# Shaping a helical minibinder against ribose-phosphate pyrophosphokinase 1

An asparagine set among glycines marked a distinctive loop near the N terminus of the target, ribose-phosphate pyrophosphokinase 1 (prs1) from Archaeoglobus fulgidus. The binder was a helical protein of 110 residues. Every structure and every effect on binding described here was computed rather than measured.

Target sequence: MVILVGGTNGLMALKVAKISGLPLCYSHVDRYPDGEKYFRFASNIDGEDVVIFNSMHPNPDEIIFETLLIAETAYSNGARSVTCVFPYFAYARSLDTVKGEALPIKTVVKVLKAAGVKKIITVDFHLQENVFGVEHVDLTGMEKLAEYCLEEFSDSFTVLAPDEKAAFWAEKFAAKANCDVVALRKIRIDAENVIIDDLRTGVEGDVVIVDDIVSTGGTVCQAARIAKRAGARRVFVACTHAILARDAMMRILESGIEDIVSTDTILSPVSHVSVADVIASALS

Starting binder sequence: SPEDKIEELAQLIEKLVDRIEKLASKGDPRELLKEIYELAEAIWRLFMEALKLGNPDIAEEVIQLAEAILDLLEEIYNLARQGSPEKLRDKIKRLAELIQTLKDKLEQLS

This is the structural model for those sequences.
């Protein structure tokens, strides 16, 4: 079994290789003058199980295509199997579409399978179900995040899920932290939408808002305002995947959020919690 | 070419280290943490370009040096969050030394 470090998040891939003791696979990656991608293995991978390591951020389409090239090239050069580790898997926002709307997760899954990918490993996959049609192992960073928050943020806090969808991850986090979970709900403004925008009472002391993804920060900023109005002393954020699009970091800090932490599934200013050991254990 | 990208990244890294040293002495932790992340990304890119050169004689030394740089970057992240300016400056100086060592080894490949 050999690890091929893809175009993104190579620091985590190197940590995984160190922890697992698995060898690295060398490659040549470049672009032709017209922008087409070039790839060639520099290591002999004949008879090997190849593990492609690629996080689908910031350029998910480029990373997906690169992964397809590597997988096909691996089999053409005698690889026994291809496993993909996608610490962050893009295009997993929803299975629901309106008429005419693309459902890109179905496209991504089809092309990965067609390239011969036999196993997919993710961390806190947003859809929470197997959509792949191949072996899928979904790992979690929530226990590692809970340990960090207990050690670095507060020794006692309430966990706040910013919406019902986040409750799944918030409950995993809270089980490790041995604390209570409160989930915010939407109150129905019309026939289609319900929002519960205020906690009634009973939030005192420190609060950690927990979700799998923080992108623009709008959801966590809104949850923080609600927690503060309900009496929270300090509000923190913990998430698996810190996208932090646009001005999210400044918006979060200006909203009265004391601090934010994420895992290293996406490298960011806040990616202080490594899940490399969790991934390494899944490769053994 | 990997050699051209290595030279561009080495120049970017030197500029980032200079900015981080200035920010560390001024005590602006939010901007400092952002610059440390950009440095970590640039170092990762430099390491990946170096691996593309495919020289087995240097590969083991480059990997060991990258591991040392990764460990040091984690220490720098933690110190920057804690606001420990004396310890932070010492670690950034050590980082600059390791980066210079990496640059010297990569020039031996040219």
């Amino acid at each position: 079994m050999v690890i091929l470090v893809g175009g993104t998040n190579g620091l985590m891939a190197l940590k995984v290789a160190k922890i697992s003791g698995l060898p690295l696979c060398y490659s040549h990656v470049d672009r032709y003058p017209d922008g087409e991608k070039y790839f060639r293995f520099a290591s002999n991978i004949d008879g090997e199980d190849v593990v492609i390591f690629n996080s689908m951020h910031p350029n998910p389409d480029e990373i997906i295509f690169e992964t397809l090239l590597i997988a096909e090239t691996a089999y053409s050069n005698g690889a026994r199997s291809v496993t993909c580790v996608f610490p962050y898997f893009a295009y997993a926002r929803s299975l629901d579409t309106v008429k005419g709307e693309a459902l890109p997760i179905k496209t991504v899954v089809k092309v990965l399978k067609a390239a011969g990918v036999k196993k997919i490993i993710t961390v806190d996959f947003h859809l929470q179900e197997n959509v792949f049609g191949v072996e899928h192992v979904d790992l979690t960073g929530m226990e590692k995040l809970a340990e960090y928050c207990l050690e670095e943020f507060s020794d006692s806090f309430t966990v706040l899920a910013p919406d019902e969808k986040a409750a799944f991850w918030a409950e995993k986090f809270a089980a490790k932290a041995n604390c209570d979970v409160v989930a915010l709900r939407k109150i129905r403004i019309d026939a289609e939408n319900v929002i519960i925008d205020d906690l009634r009472t009973g939030v005192e002391g420190d609060v950690v808002i927990v979700d799998d993804i923080v992108s623009t920060g709008g959801t966590v900023c809104q949850a923080a305002r609600i927690a503060k109005r309900a009496g929270a002393r300090r509000v923190f954020v913990a998430c698996t995947h810190a996208i932090l699009a646009r001005d999210a970091m400044m918006r979060i800090l200006e909203s009265g959020i004391e601090d934010i932490v994420s895992t290293d599934t996406i490298l960011s200013p806040v990616s202080h919690v490594s899940v490399a050991d969790v991934i390494a254990s899944a490769l053994s | 070419s990997p050699e051209d990208k290595i030279e561009e990244l080495a120049q970017l890294i030197e500029k980032l280290v200079d900015r981080i040293e200035k920010l560390a002495s001024k005590g602006d932790p939010r901007e400092l943490l952002k610059e440390i992340y950009e440095l970590a990304e640039a170092i990762w890119r430099l390491f990946m370009e170096a691996l593309k050169l495919g020289n087995p004689d240097i590969a083991e030394e480059v990997i060991q040096l990258a591991e040392a740089i990764l460990d040091l970057l984690e220490e720098i992240y933690n110190l920057a969050r804690q606001g420990s300016p004396e310890k932070l400056r010492d670690k950034i100086k050590r980082l600059a030394e390791l980066i210079q060592t990496l640059k010297d080894k990569l020039e031996q490949l040219s």

The starting binder had no reliably predicted placement on the target. Each variant was made from the running best and compared with it, and all changes were to the binder.

## The binder's second and third helices

For E60Y, predicted binding to the target was steady, and as poor as before. The change replaced a negative charge in helix 3 with an aromatic ring, but neither design docked convincingly, so there were no contacts to interpret. The starting design remained the running best.

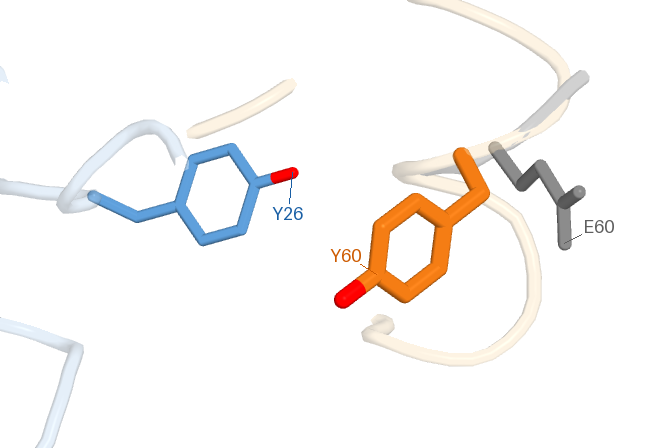
The E60Y change near target Y26, with the old side chain in gray, the new one in orange and the target in blue. Each close-up shows one of several predicted models, with close polar atoms joined by dashes; the discussion ignores those that don't recur across predictions.

The K52V, L53N, R81K variant was predicted to bind more tightly than the running best, and replaced it. In helix 2, position 52 lost its charge and position 53 became polar, while position 81 in helix 3 stayed positive. The binder's placement was still uncertain, so no contact could explain the gain.

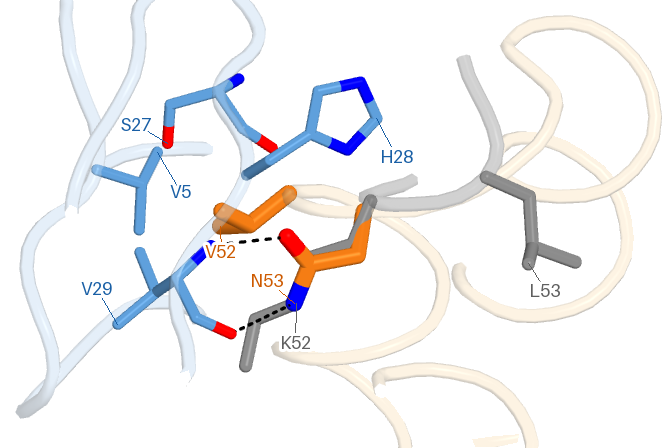
The K52V and L53N changes, with target V5, S27, H28 and V29.

Y37K, E74Q and K81V together gave a predicted regression from the running best. They exchanged a ring for a lysine in helix 2 and neutralized two charged positions in helix 3. Without a trustworthy model of the complex the cause remained unclear, and the changes were dropped.

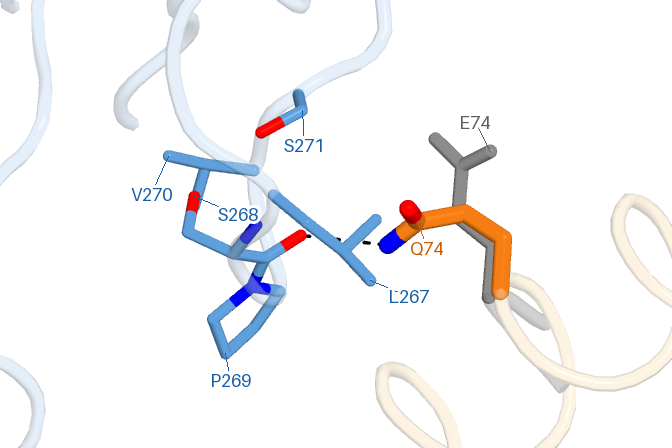
The E74Q change beside target L267, S268, P269, V270 and S271, with the old binder laid onto the new pose.

## Around the target's glycine-rich loop

The takeaway for M48D, V52K, N53L and K81R was that predicted binding improved greatly. This variant became the running best and had a well-defined position on the target. In helix 2, binder D48 lay against target G7 and T8 and hydrogen-bonded to the backbone of N9 and G10. Binder K52 touched target G7 and V29, with a main-chain hydrogen bond to V29, while the backbone of binder L53 bonded to target H28. In helix 3, binder R81 formed a salt bridge with target D259 and a hydrogen bond to the E258 backbone.

Three of these changes merely restored starting residues, leaving M48D as the only difference from the start and so the source of the gain over it. Glycine-rich loops often expose backbone NH groups that can cradle an anion. Aspartate probably supplied a partner for them that methionine could not.

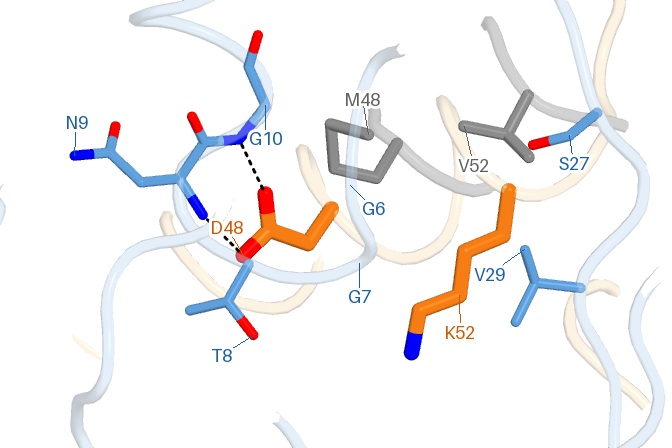
The M48D and V52K changes, with the target's G6 to G10 loop, S27 and V29.

For the D48E, A59V variant, the predicted strength of binding persisted at about the same level. Binder E48, one carbon longer than aspartate, still reached target T8 and the N9 backbone but lost G7 and G10. In helix 3, binder V59 rested on target Y26, which alanine had only grazed. Gains and losses may have cancelled, and neither change was kept.

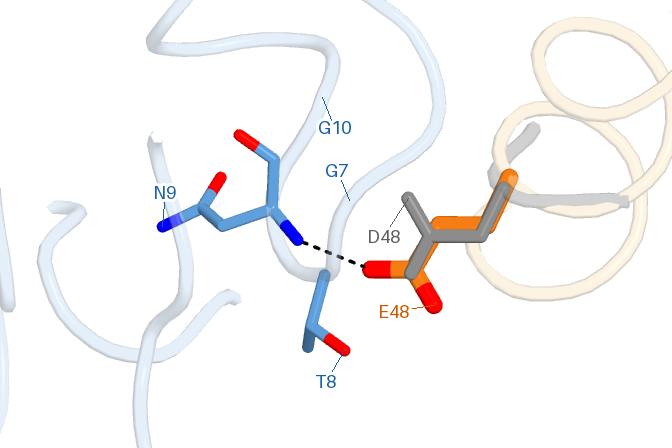
The D48E change beside target G7, T8, N9 and G10.

For A40M with D48E, predicted binding to the target was far lower. Binder M40 in helix 2 met target P269, as alanine had, while binder E48 retained only the bond to the target's N9 backbone. Binder R30, Y37 and K52 lost their packing against target E254, L244 and G7, respectively. Because the previous variant had tolerated E48, crowding by the larger methionine was a plausible cause, although A40M was never tried alone.

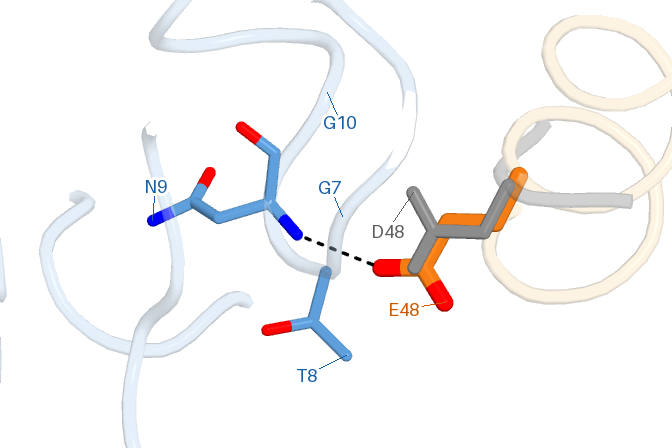
Binder D48E against the target loop from G7 to G10.

The R45L, D48E variant probably bound less tightly than the running best in the prediction, and was set aside. Neither arginine nor leucine at binder position 45, in helix 2, made a lasting target contact. This time binder E48 bonded to the backbone of both target N9 and G10, but leaned on N9 in place of G7 and T8. Preserving those hydrogen bonds thus did not seem sufficient.

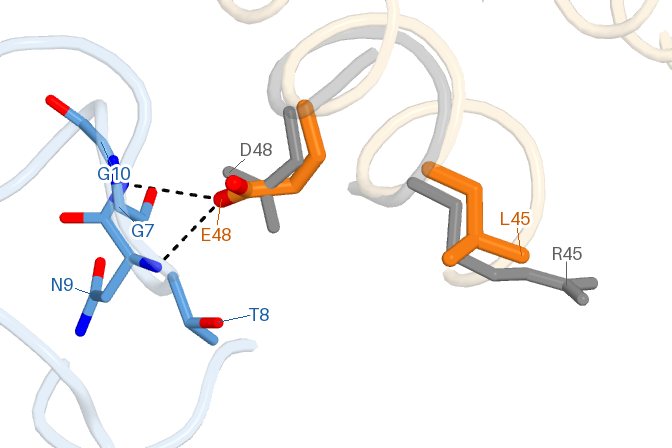
The D48E and R45L changes, with target G7, T8, N9 and G10.

E41L with D48E left predicted binding about level with the running best. In helix 2, binder L41 just brushed target L267, whereas E41 had lacked a consistent partner. Binder E48 held target T8 and the N9 backbone but not G10, and binder Y37 traded target L244 for M249. These shifts apparently added up to little, so the running best stood.

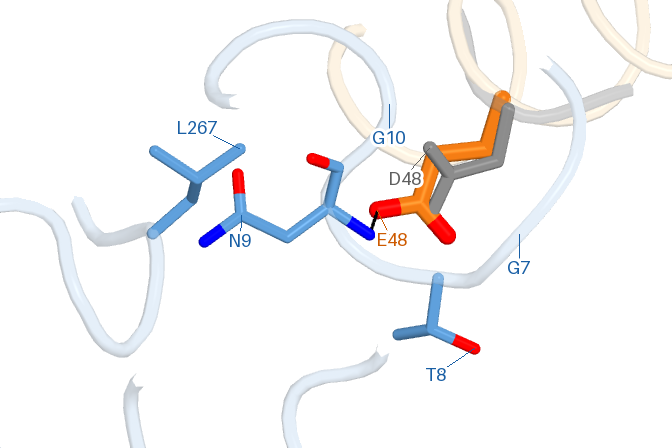
The D48E change, shown with target G7 to G10 and L267.

## The target's helices and strand edges

The takeaway for I63L, L70M and N78R, all in helix 3, was that modelled binding improved slightly. Binder L63 kept isoleucine's contact with target L14 and reached K18 in place of K15. Binder M70, like the leucine before it, only skimmed the target. Binder R78 made a salt bridge with target D259, which asparagine had scarcely reached, and a hydrogen bond to target Y148. A long positive side chain meeting an acid was a reasonable explanation, but no change was isolated. All three were carried forward.

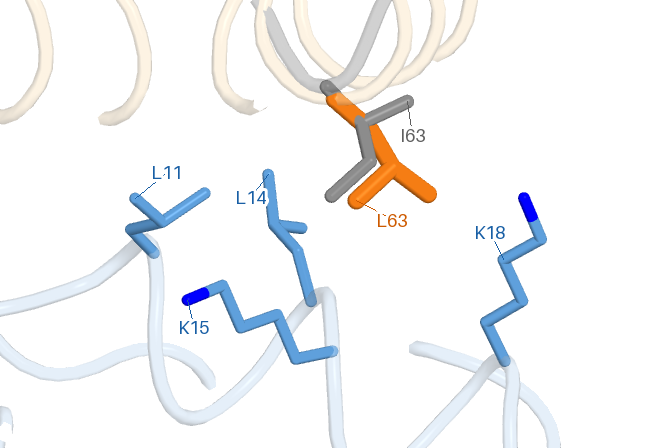
The I63L change among target L11, L14, K15 and K18.

For the K52Q variant, the computed strength of binding was about the same, so lysine stayed. Binder Q52 preserved both the packing and the main-chain hydrogen bond with target V29, and bonded to the backbone of target G7 where lysine had simply rested against it. Backbone pairing needs no particular side chain, which may explain why another long polar residue served as well.

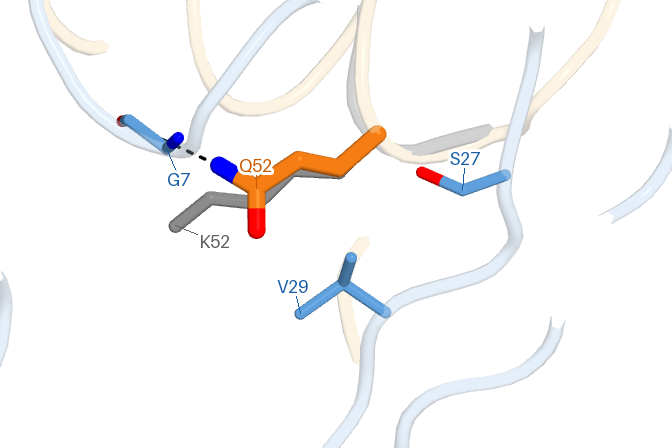
The K52Q change, with target G7, S27 and V29.

For D48E, L63I and R78N, predicted binding to the target was slightly lower. Binder E48 lost the bond to target G10, and binder I63 touched target L14 but not K18. Binder N78 gave up the salt bridge to target D259 and the bond to Y148. Any of these losses could have contributed, and D48, L63 and R78 were retained.

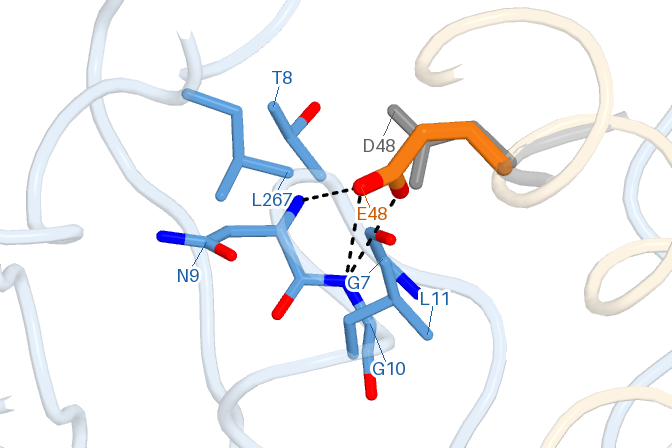
The D48E change near target G7 to L11 and L267.

The R30M, A66Q, Y77K variant was predicted to bind more tightly than the running best, and took its place. In helix 2, binder M30 gave up arginine's salt bridge with target E254 but still lay against M250 and E254 and added L253, a largely hydrophobic setting suited to methionine. In helix 3, binder Q66 kept alanine's contact with target L11 and was long enough to hydrogen-bond to K15.

Binder Y77 had covered target M249, L253 and V270 and hydrogen-bonded to D259. Its replacement, K77, formed a salt bridge with target D259 and a hydrogen bond to H272. Elsewhere, binder Y37 gained target L253, and binder W44 bonded to the target's S268 backbone. Closer matching of both nonpolar and charged surfaces probably helped, though the credit could not be divided among the changes.

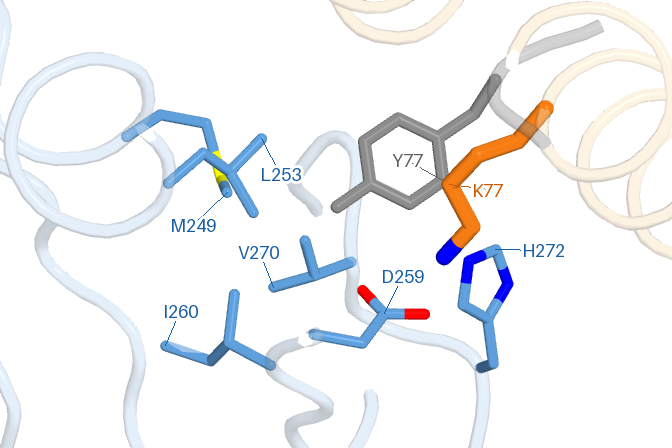
The Y77K change, with target M249, L253, D259, I260, V270 and H272.

## Along the target strand from Y26 to D30

S1R with E41I brought essentially no predicted change from the running best. At the binder's N terminus, R1 formed a salt bridge with target D30, which serine had hardly touched. Binder I41 settled against target P269, where glutamate had made no stable contact, while binder R81 lost its bond to the target's E258 backbone. A salt bridge at a flexible chain end often contributes little, which may have applied here. Neither change was kept.

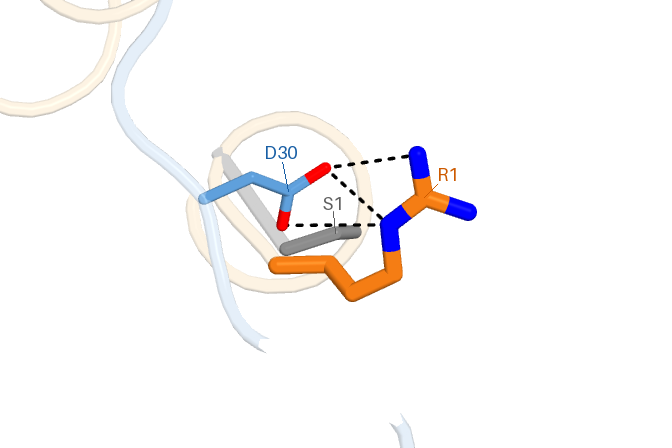
The S1R change beside target D30.

The takeaway for L53N was that predicted binding deteriorated sharply. At the end of helix 2, binder L53 had only grazed target S27 and H28, and asparagine made similarly faint contact from C25 to V29. Binder L51 lost target V5 and binder P2 lost target D30, although other contacts appeared.

The direct contacts did not explain so large a drop. Leucine may have supported the binder's own shape where its backbone met the target strand. L53N had earlier been part of an improved variant, but that design lacked D48 and a settled placement, so any such role seemed specific to this docked arrangement.

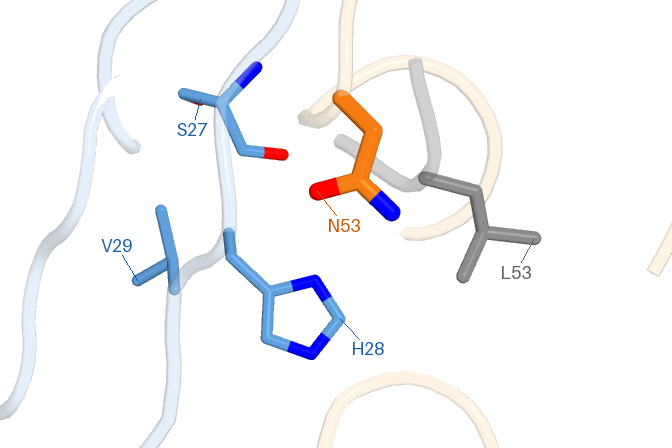
The L53N change near target S27, H28 and V29, with the old binder laid onto the new pose.

## The interface as a whole

The best design overall was the variant that introduced R30M, A66Q and Y77K, which also carried M48D, I63L, L70M and N78R. It was predicted to bind far better than the start, with a confidently modelled interface.

Final binder sequence: SPEDKIEELAQLIEKLVDRIEKLASKGDPMELLKEIYELAEAIWRLFDEALKLGNPDIAEEVLQLQEAIMDLLEEIKRLARQGSPEKLRDKIKRLAELIQTLKDKLEQLS

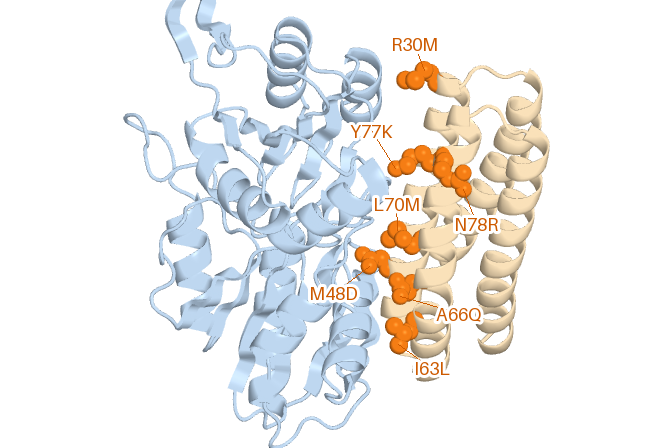
The whole final complex, with the target in pale blue, the binder in pale orange and the side chains that differ from the start as orange spheres.

Above all, the predictions favored aspartate at binder position 48, facing the backbone of target N9 and G10. They placed nonpolar binder residues L51, A59, V62 and L63 around target L14, and binder M30, Y37, A40 and W44 over the target patch that included M249, M250, L253, L267 and P269. The backbones of binder K52 and G54 paired with target V29 and S27, and position 52 accepted either lysine or glutamine.

Along helix 3, the favored combination had polar Q66 at target K15, positive K77 at target D259, and E74 bonded to target Y148 and H272. Binder R78's earlier bonds were absent from the final model, leaving its value less certain.

The predictions argued against asparagine in place of binder L53 in this arrangement and, more tentatively, against bulk at position 40. Added contacts from positions 1 and 41 brought no expected gain in binding, and neither did any variant that lengthened D48 to glutamate.